# Fitting a minibinder to the helices and strands of an ArsR-type domain

The site on this HTH arsR-type domain-containing protein from Methanobrevibacter poses a problem of mixed chemistry. Arginines, lysines and polar side chains lie among hydrophobic ones, so a binder must cover nonpolar surface without leaving buried polar groups unpaired.

Target sequence, possibly one domain of a larger protein: MSKVCEIKSIRNEIVEEVSKKMLPEEKYYESSNTFKILSDFNRVRIIDALNIGELCVCELSLLLDMSQSAISHQLRLLRNNDIVKFRKEDKKVYYSLNDFKITELIEKVRNIE

Starting minibinder, 92 residues: SDEEEMFVITEALGEFADKLMPKDMSLSDKLKAYDFLFDKAKPQLEKAMKKAKSEEDLVKMVKKIFDSHKGAFIKYVKKLQEESEEEEEEES

The binder's first helix runs past the target's S72, R76 and R79, with its N-terminal end against the strands and loop around F86, K91 and V93. Its second helix faces the target's helical residues K36, I37, H73, Q74 and L77. Every structure and every effect on binding described here is computed, not measured. Each step makes one or two swaps in the running best and is compared with it.

## 1. Position 4

The first swap is E to Q at position 4, in the binder's first helix, where the glutamate rests against the target's K91. The variant ranks about the same, so the starting design remains the running best.

Q4 lies against the target's K88 and V93 and hydrogen bonds to the backbone of D90. The binder's E3 gains a hydrogen bond to the backbone of target C58, while its S1 loses one to K91. These exchanges may simply cancel.

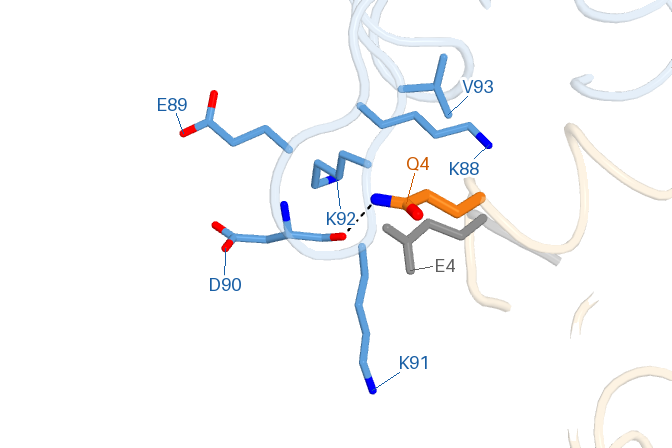
E to Q at position 4 near the target's K88, D90, K91 and V93, with the old side chain gray, the new one orange and target residues blue. Each close-up shows one of several predicted models, with close polar atoms joined by dashes; the text counts only contacts that most of the models share.

## 2. Position 34

Next comes Y to V at position 34, in the second helix. The tyrosine packs against the target's H73 and hydrogen bonds to R76. Predicted affinity falls sharply, and the swap is dropped.

No reliable binding arrangement emerges. Valine is short, lacks a hydroxyl and suits helices poorly, so it probably cannot replace the ring's reach across the interface.

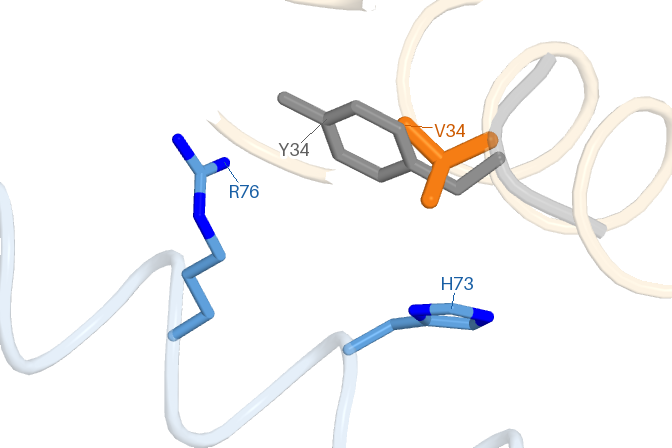
Y to V at position 34, laid onto the earlier design's pose, with target H73 and R76.

## 3. Position 31

This step tries L to F at position 31, where the second helix's leucine touches the target's H73 and Q74. The variant ranks better and becomes the running best.

F31 keeps those neighbors and also reaches the target's L77. The binder's F7 trades K88 for R79, and its L27 leaves I37. The larger ring likely fills this space more completely, adding nonpolar contact.

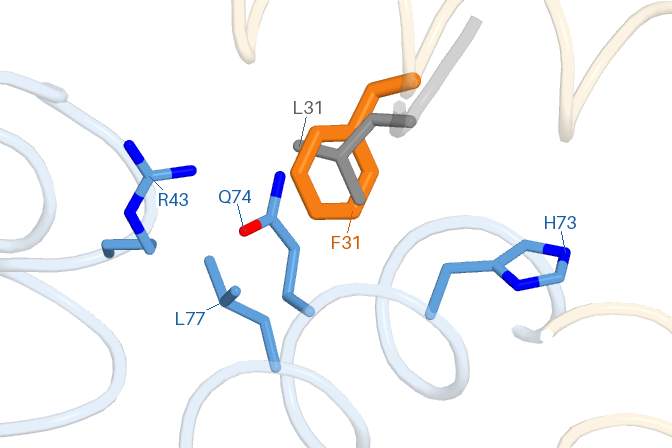
L to F at position 31, with target H73, Q74 and L77.

## 4. Positions 7 and 31

Here F to Y at position 7 accompanies F to L at position 31. The binder's F7 sits against target R79, F86 and V93, and its F31 against H73, Q74 and L77. Predicted affinity is much lower, and neither swap is kept.

Y7 retains only F86, and L31 loses L77, although the binder's L27 regains I37 and its Y34 hydrogen bonds to R76. Undoing step 3 presumably costs something. The new hydroxyl may also fit poorly against the strands, but it is not tested alone.

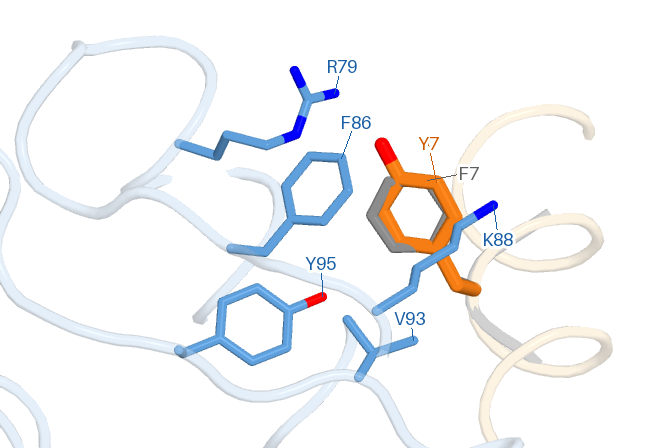
F to Y at position 7, with target R79, F86, K88 and V93.

## 5. Positions 1 and 11

The swaps are S to P at position 1 and E to L at position 11. The terminal serine touches the target's K91 and hydrogen bonds to its backbone. E11, in the first helix, lies against R76 and forms a salt bridge with R79. The pair ranks far worse and is set aside.

The complex has no dependable modelled structure. Leucine cannot offset arginine's charge, and proline has no hydroxyl to offer K91, so either could contribute.

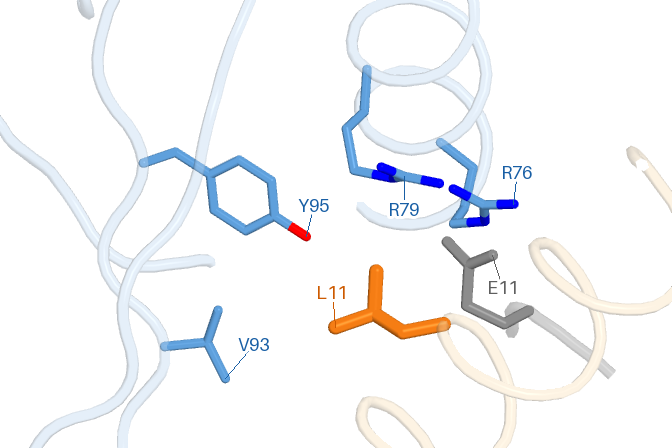
E to L at position 11, with target R76 and R79.

## 6. Position 34

Now the swap is Y to E at position 34, whose ring rests on the target's H73 in the running best. Predicted affinity drops steeply, so the tyrosine stays.

The binder's placement becomes uncertain. An acid might seem a natural partner for the target's nearby R76, but the result suggests that charge cannot substitute for a broad ring here.

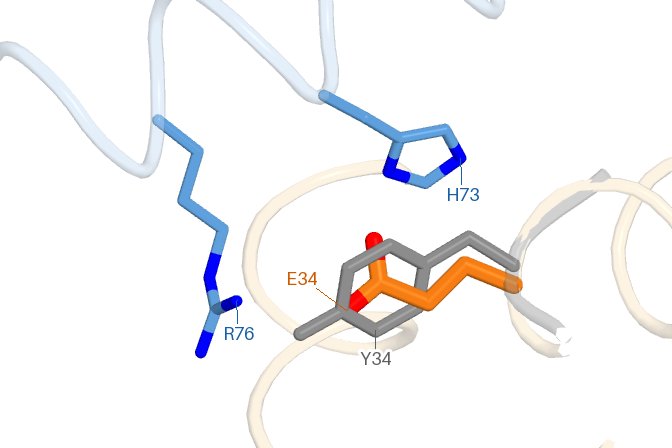
Y to E at position 34, laid onto the earlier design's pose, with target H73 and R76.

## 7. Positions 10 and 27

This step combines T to M at position 10 with L to Y at position 27. T10, in the first helix, touches the target's S72, H73 and R76, while L27, in the second, touches K36 and L77. Predicted affinity rises, and both swaps enter the running best.

M10 lies along the target's S69, S72 and H73. Y27 packs against K36, I37 and L77 and hydrogen bonds to N33. The binder's F7 shifts from R79 to K88 and Y95. Tyrosine plausibly suits a nonpolar patch with a polar rim, and methionine favors a helix more than threonine does, but their contributions cannot be separated.

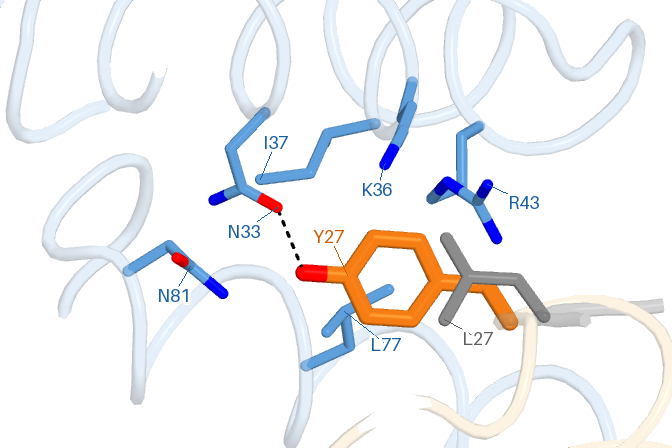
L to Y at position 27, with target N33, K36, I37 and L77.

## 8. Position 35

The swap is D to E at position 35, in the second helix, where aspartate only grazes the target's H73. The variant ranks better and takes over as the running best.

E35 is just as peripheral, so its own contacts do not explain the gain. Elsewhere, the binder's E11 gains a salt bridge to R76, D18 hydrogen bonds to N80, and Y27 packs against N33. Some packing by the binder's E3, F7 and M10 is lost. Glutamate's greater helix preference may help indirectly.

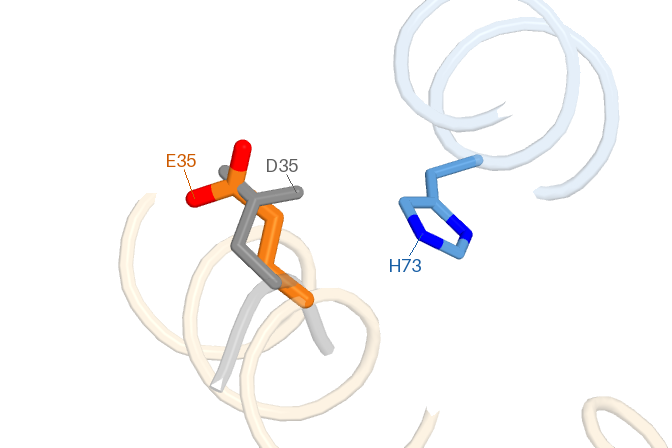
D to E at position 35, with target H73.

## 9. Positions 10 and 11

M to E at position 10 is paired with E to K at position 11. The methionine now touches the target's S72, and the glutamate forms salt bridges with R76 and R79. Predicted affinity is far lower, leaving the running best unchanged.

No trustworthy complex is predicted. Lysine would put positive charge beside the target's arginines, and an acid one position earlier apparently does not compensate. E10 could also carry a cost of its own.

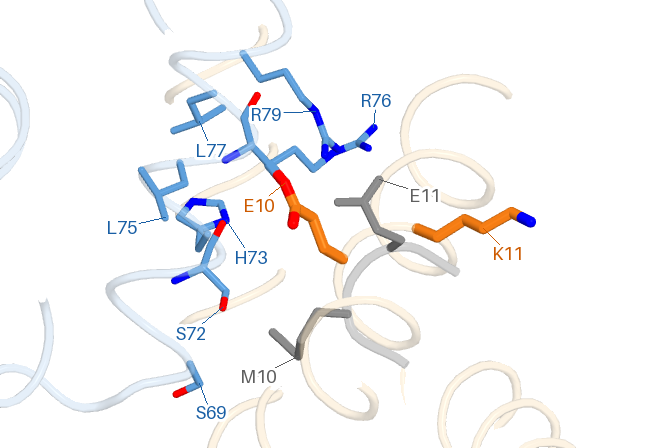
M to E at position 10 and E to K at position 11, with target S72, R76 and R79.

## 10. Positions 1 and 11

The next pair is S to N at position 1 and E to R at position 11. S1 hydrogen bonds to the target's K91 backbone, and E11 pairs with R76 and R79. This variant ranks much worse and is discarded.

Its position on the target is unresolved. Repulsion among arginines is a plausible cause, though the terminal swap prevents a clean attribution.

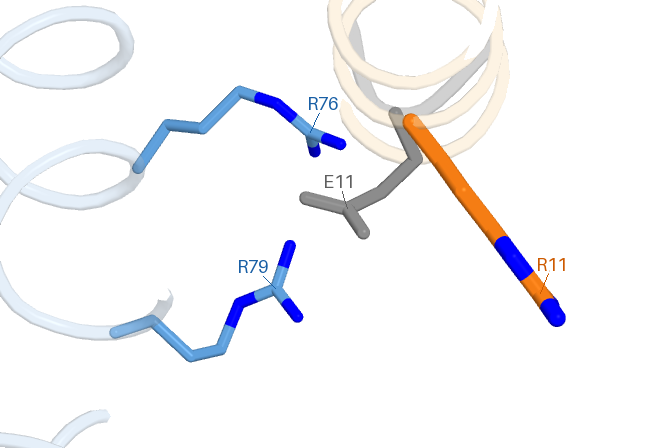
E to R at position 11, laid onto the earlier design's pose, with target R76 and R79.

## 11. Positions 35 and 38

The second helix receives E to W at position 35 and F to Y at position 38. E35 skims the target's H73, while F38 packs against S69 and H73. Predicted affinity falls a long way, and both swaps are dropped.

W35 reaches the target's A70, and Y38 keeps S69 but loses H73. The added bulk may disturb packing around the histidine, with either swap potentially responsible.

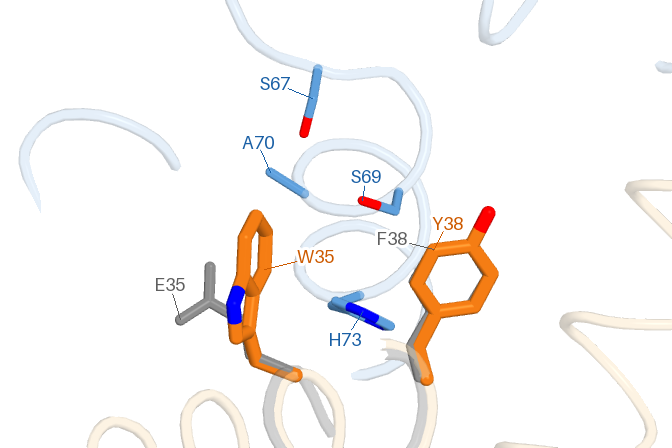
E to W at position 35 and F to Y at position 38, with target S69, A70 and H73.

## 12. Position 15

This swap is E to Q at position 15, a first-helix residue that just brushes the target's R76. Predicted affinity is essentially unchanged, and the running best keeps E15.

Q15 is equally marginal, and the binder's E3 regains contact with target C56. An acid that is merely near an arginine, without a salt bridge, seems to contribute little.

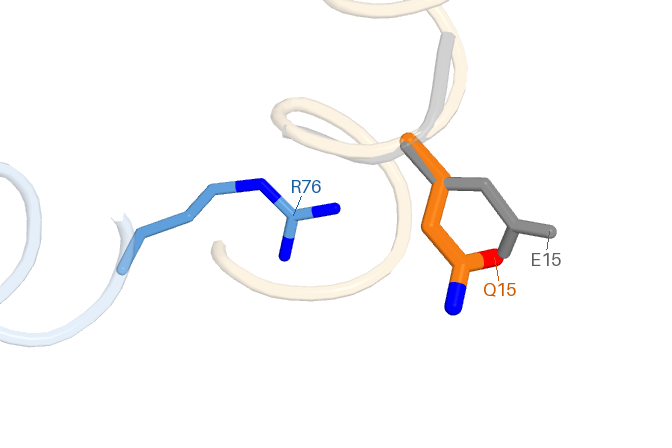
E to Q at position 15, with target R76.

## 13. Positions 1 and 34

S to Q at position 1 comes with Y to N at position 34. The serine hydrogen bonds to the target's K91 backbone, and the tyrosine now spans H73, R76 and L77. The variant ranks worse and is not carried forward.

Q1 finds no lasting partner. N34 keeps only H73, through packing and a backbone hydrogen bond. The binder loses its E11 salt bridge to R76, its D18 hydrogen bond to N80 and its Y27 packing on N81, despite new contacts from E3, E4 and M10. Losing the ring may loosen the surrounding interface, consistent with steps 2 and 6, though Q1 may share the blame.

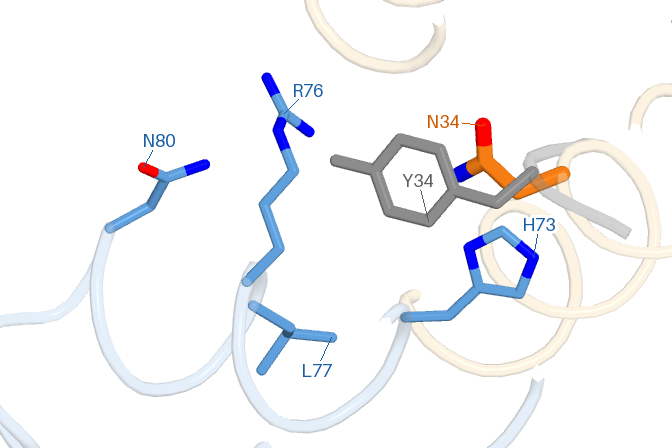
Y to N at position 34, with target H73, R76 and L77.

## 14. Position 31

The swap is F to G at position 31, whose ring now contacts the target's A70, H73 and Q74. Predicted affinity is much lower, so F31 remains.

G31 makes no persistent contact, and the binder's F38 loses H73. Glycine probably both leaves a cavity and makes the second helix less stable.

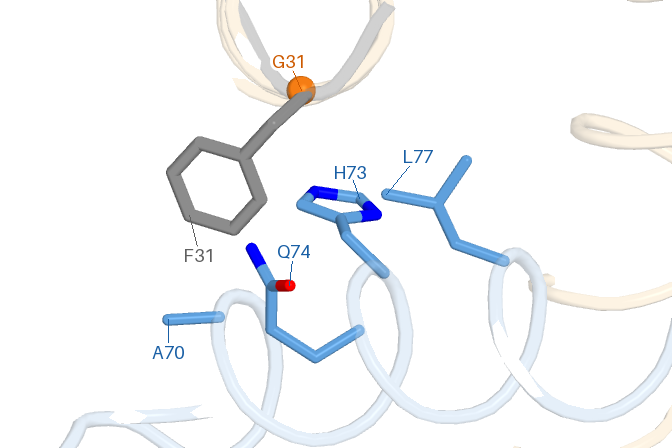
F to G at position 31, with target A70, H73, Q74 and L77.

## 15. Position 11

Here E to I at position 11 replaces the partner of the target's R76 and R79. The design ranks far worse, and the swap is rejected.

No convincing bound structure results. This swap alone is enough for the loss, likely because a hydrocarbon side chain leaves the arginines without their countercharge.

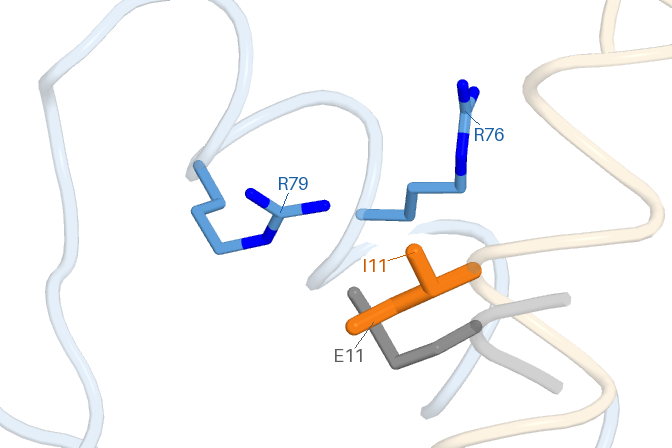
E to I at position 11, with target R76 and R79.

## 16. Position 11

E to K at position 11 is now made alone, at the glutamate that bridges the target's R76 and R79. Predicted affinity plunges, and E11 is retained.

The binder again has no well-defined placement, probably because attraction has become repulsion. The lysine by itself could therefore account for step 9, which leaves the effect of E10 unknown.

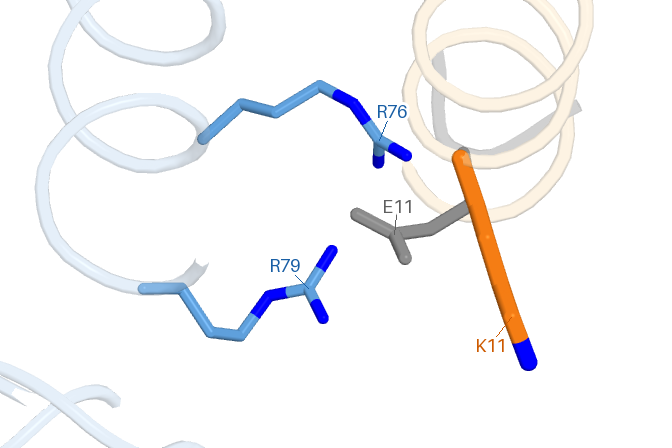
E to K at position 11, laid onto the earlier design's pose, with target R76 and R79.

## 17. Positions 31 and 35

This step joins F to I at position 31 with E to Q at position 35. F31 touches the target's A70, H73 and Q74, and E35 lies at the fringe of H73. The variant ranks about level, so the running best stands.

I31 packs against the target's H73, Q74 and L77. Q35 rests on H73 and hydrogen bonds to it and to S69. The binder's Y27 loses packing on N81, and its F38 loses H73. Isoleucine may fill the space adequately, or glutamine may offset a cost.

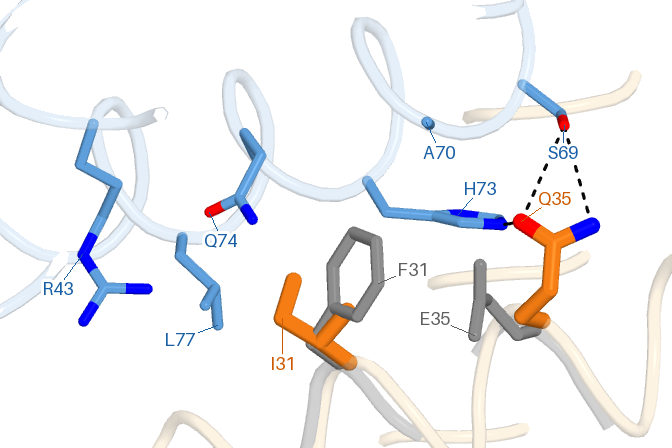
F to I at position 31 and E to Q at position 35, with target S69, H73, Q74 and L77.

## The resulting design

The overall best is the design from step 8: SDEEEMFVIMEALGEFADKLMPKDMSYSDKFKAYEFLFDKAKPQLEKAMKKAKSEEDLVKMVKKIFDSHKGAFIKYVKKLQEESEEEEEEES

It carries T to M at position 10, L to Y at position 27, L to F at position 31 and D to E at position 35. It ranks far better than the start, and its interface is predicted with confidence.

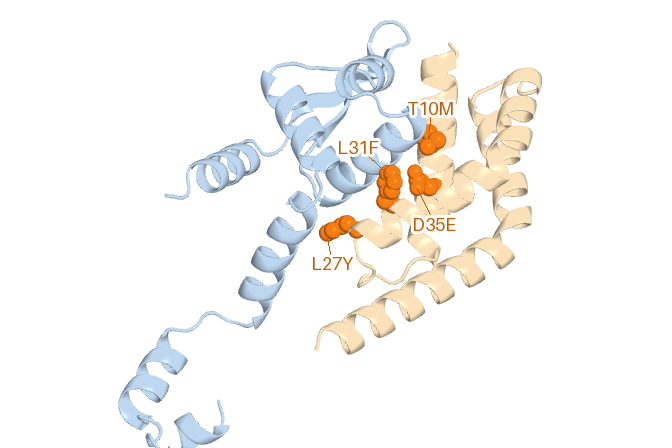
The whole final complex, with the target pale blue, the binder pale orange and side chains that differ from the start as orange spheres.

## What this target wants from a binder

The predictions favor an acid at binder position 11, paired with the target's R76 and R79, and disfavor hydrophobic or basic replacements. The binder's D18 also engages R76 and N80, though it is never varied. The charge at positions 4 and 15 appears dispensable.

Around the target's H73, the predictions favor substantial side chains on the second helix. Tyrosine at position 34 outranks every smaller replacement tried. Position 31 suits a large hydrophobic residue: phenylalanine ranks above leucine and far above glycine, while isoleucine holds level when accompanied by Q35. At position 35, glutamate is preferred to aspartate.

Support for the remaining positions comes from paired swaps. M10 and Y27 are favored together, with methionine against the target's S72 and tyrosine covering I37 and L77 while hydrogen bonding to N33 and N81. Phenylalanine is the safer predicted choice at position 7, against the target's strands, and at position 38, beside H73. The clearest changes to avoid are those that put a hydrophobic or basic residue at position 11, remove the ring at position 34 or empty position 31.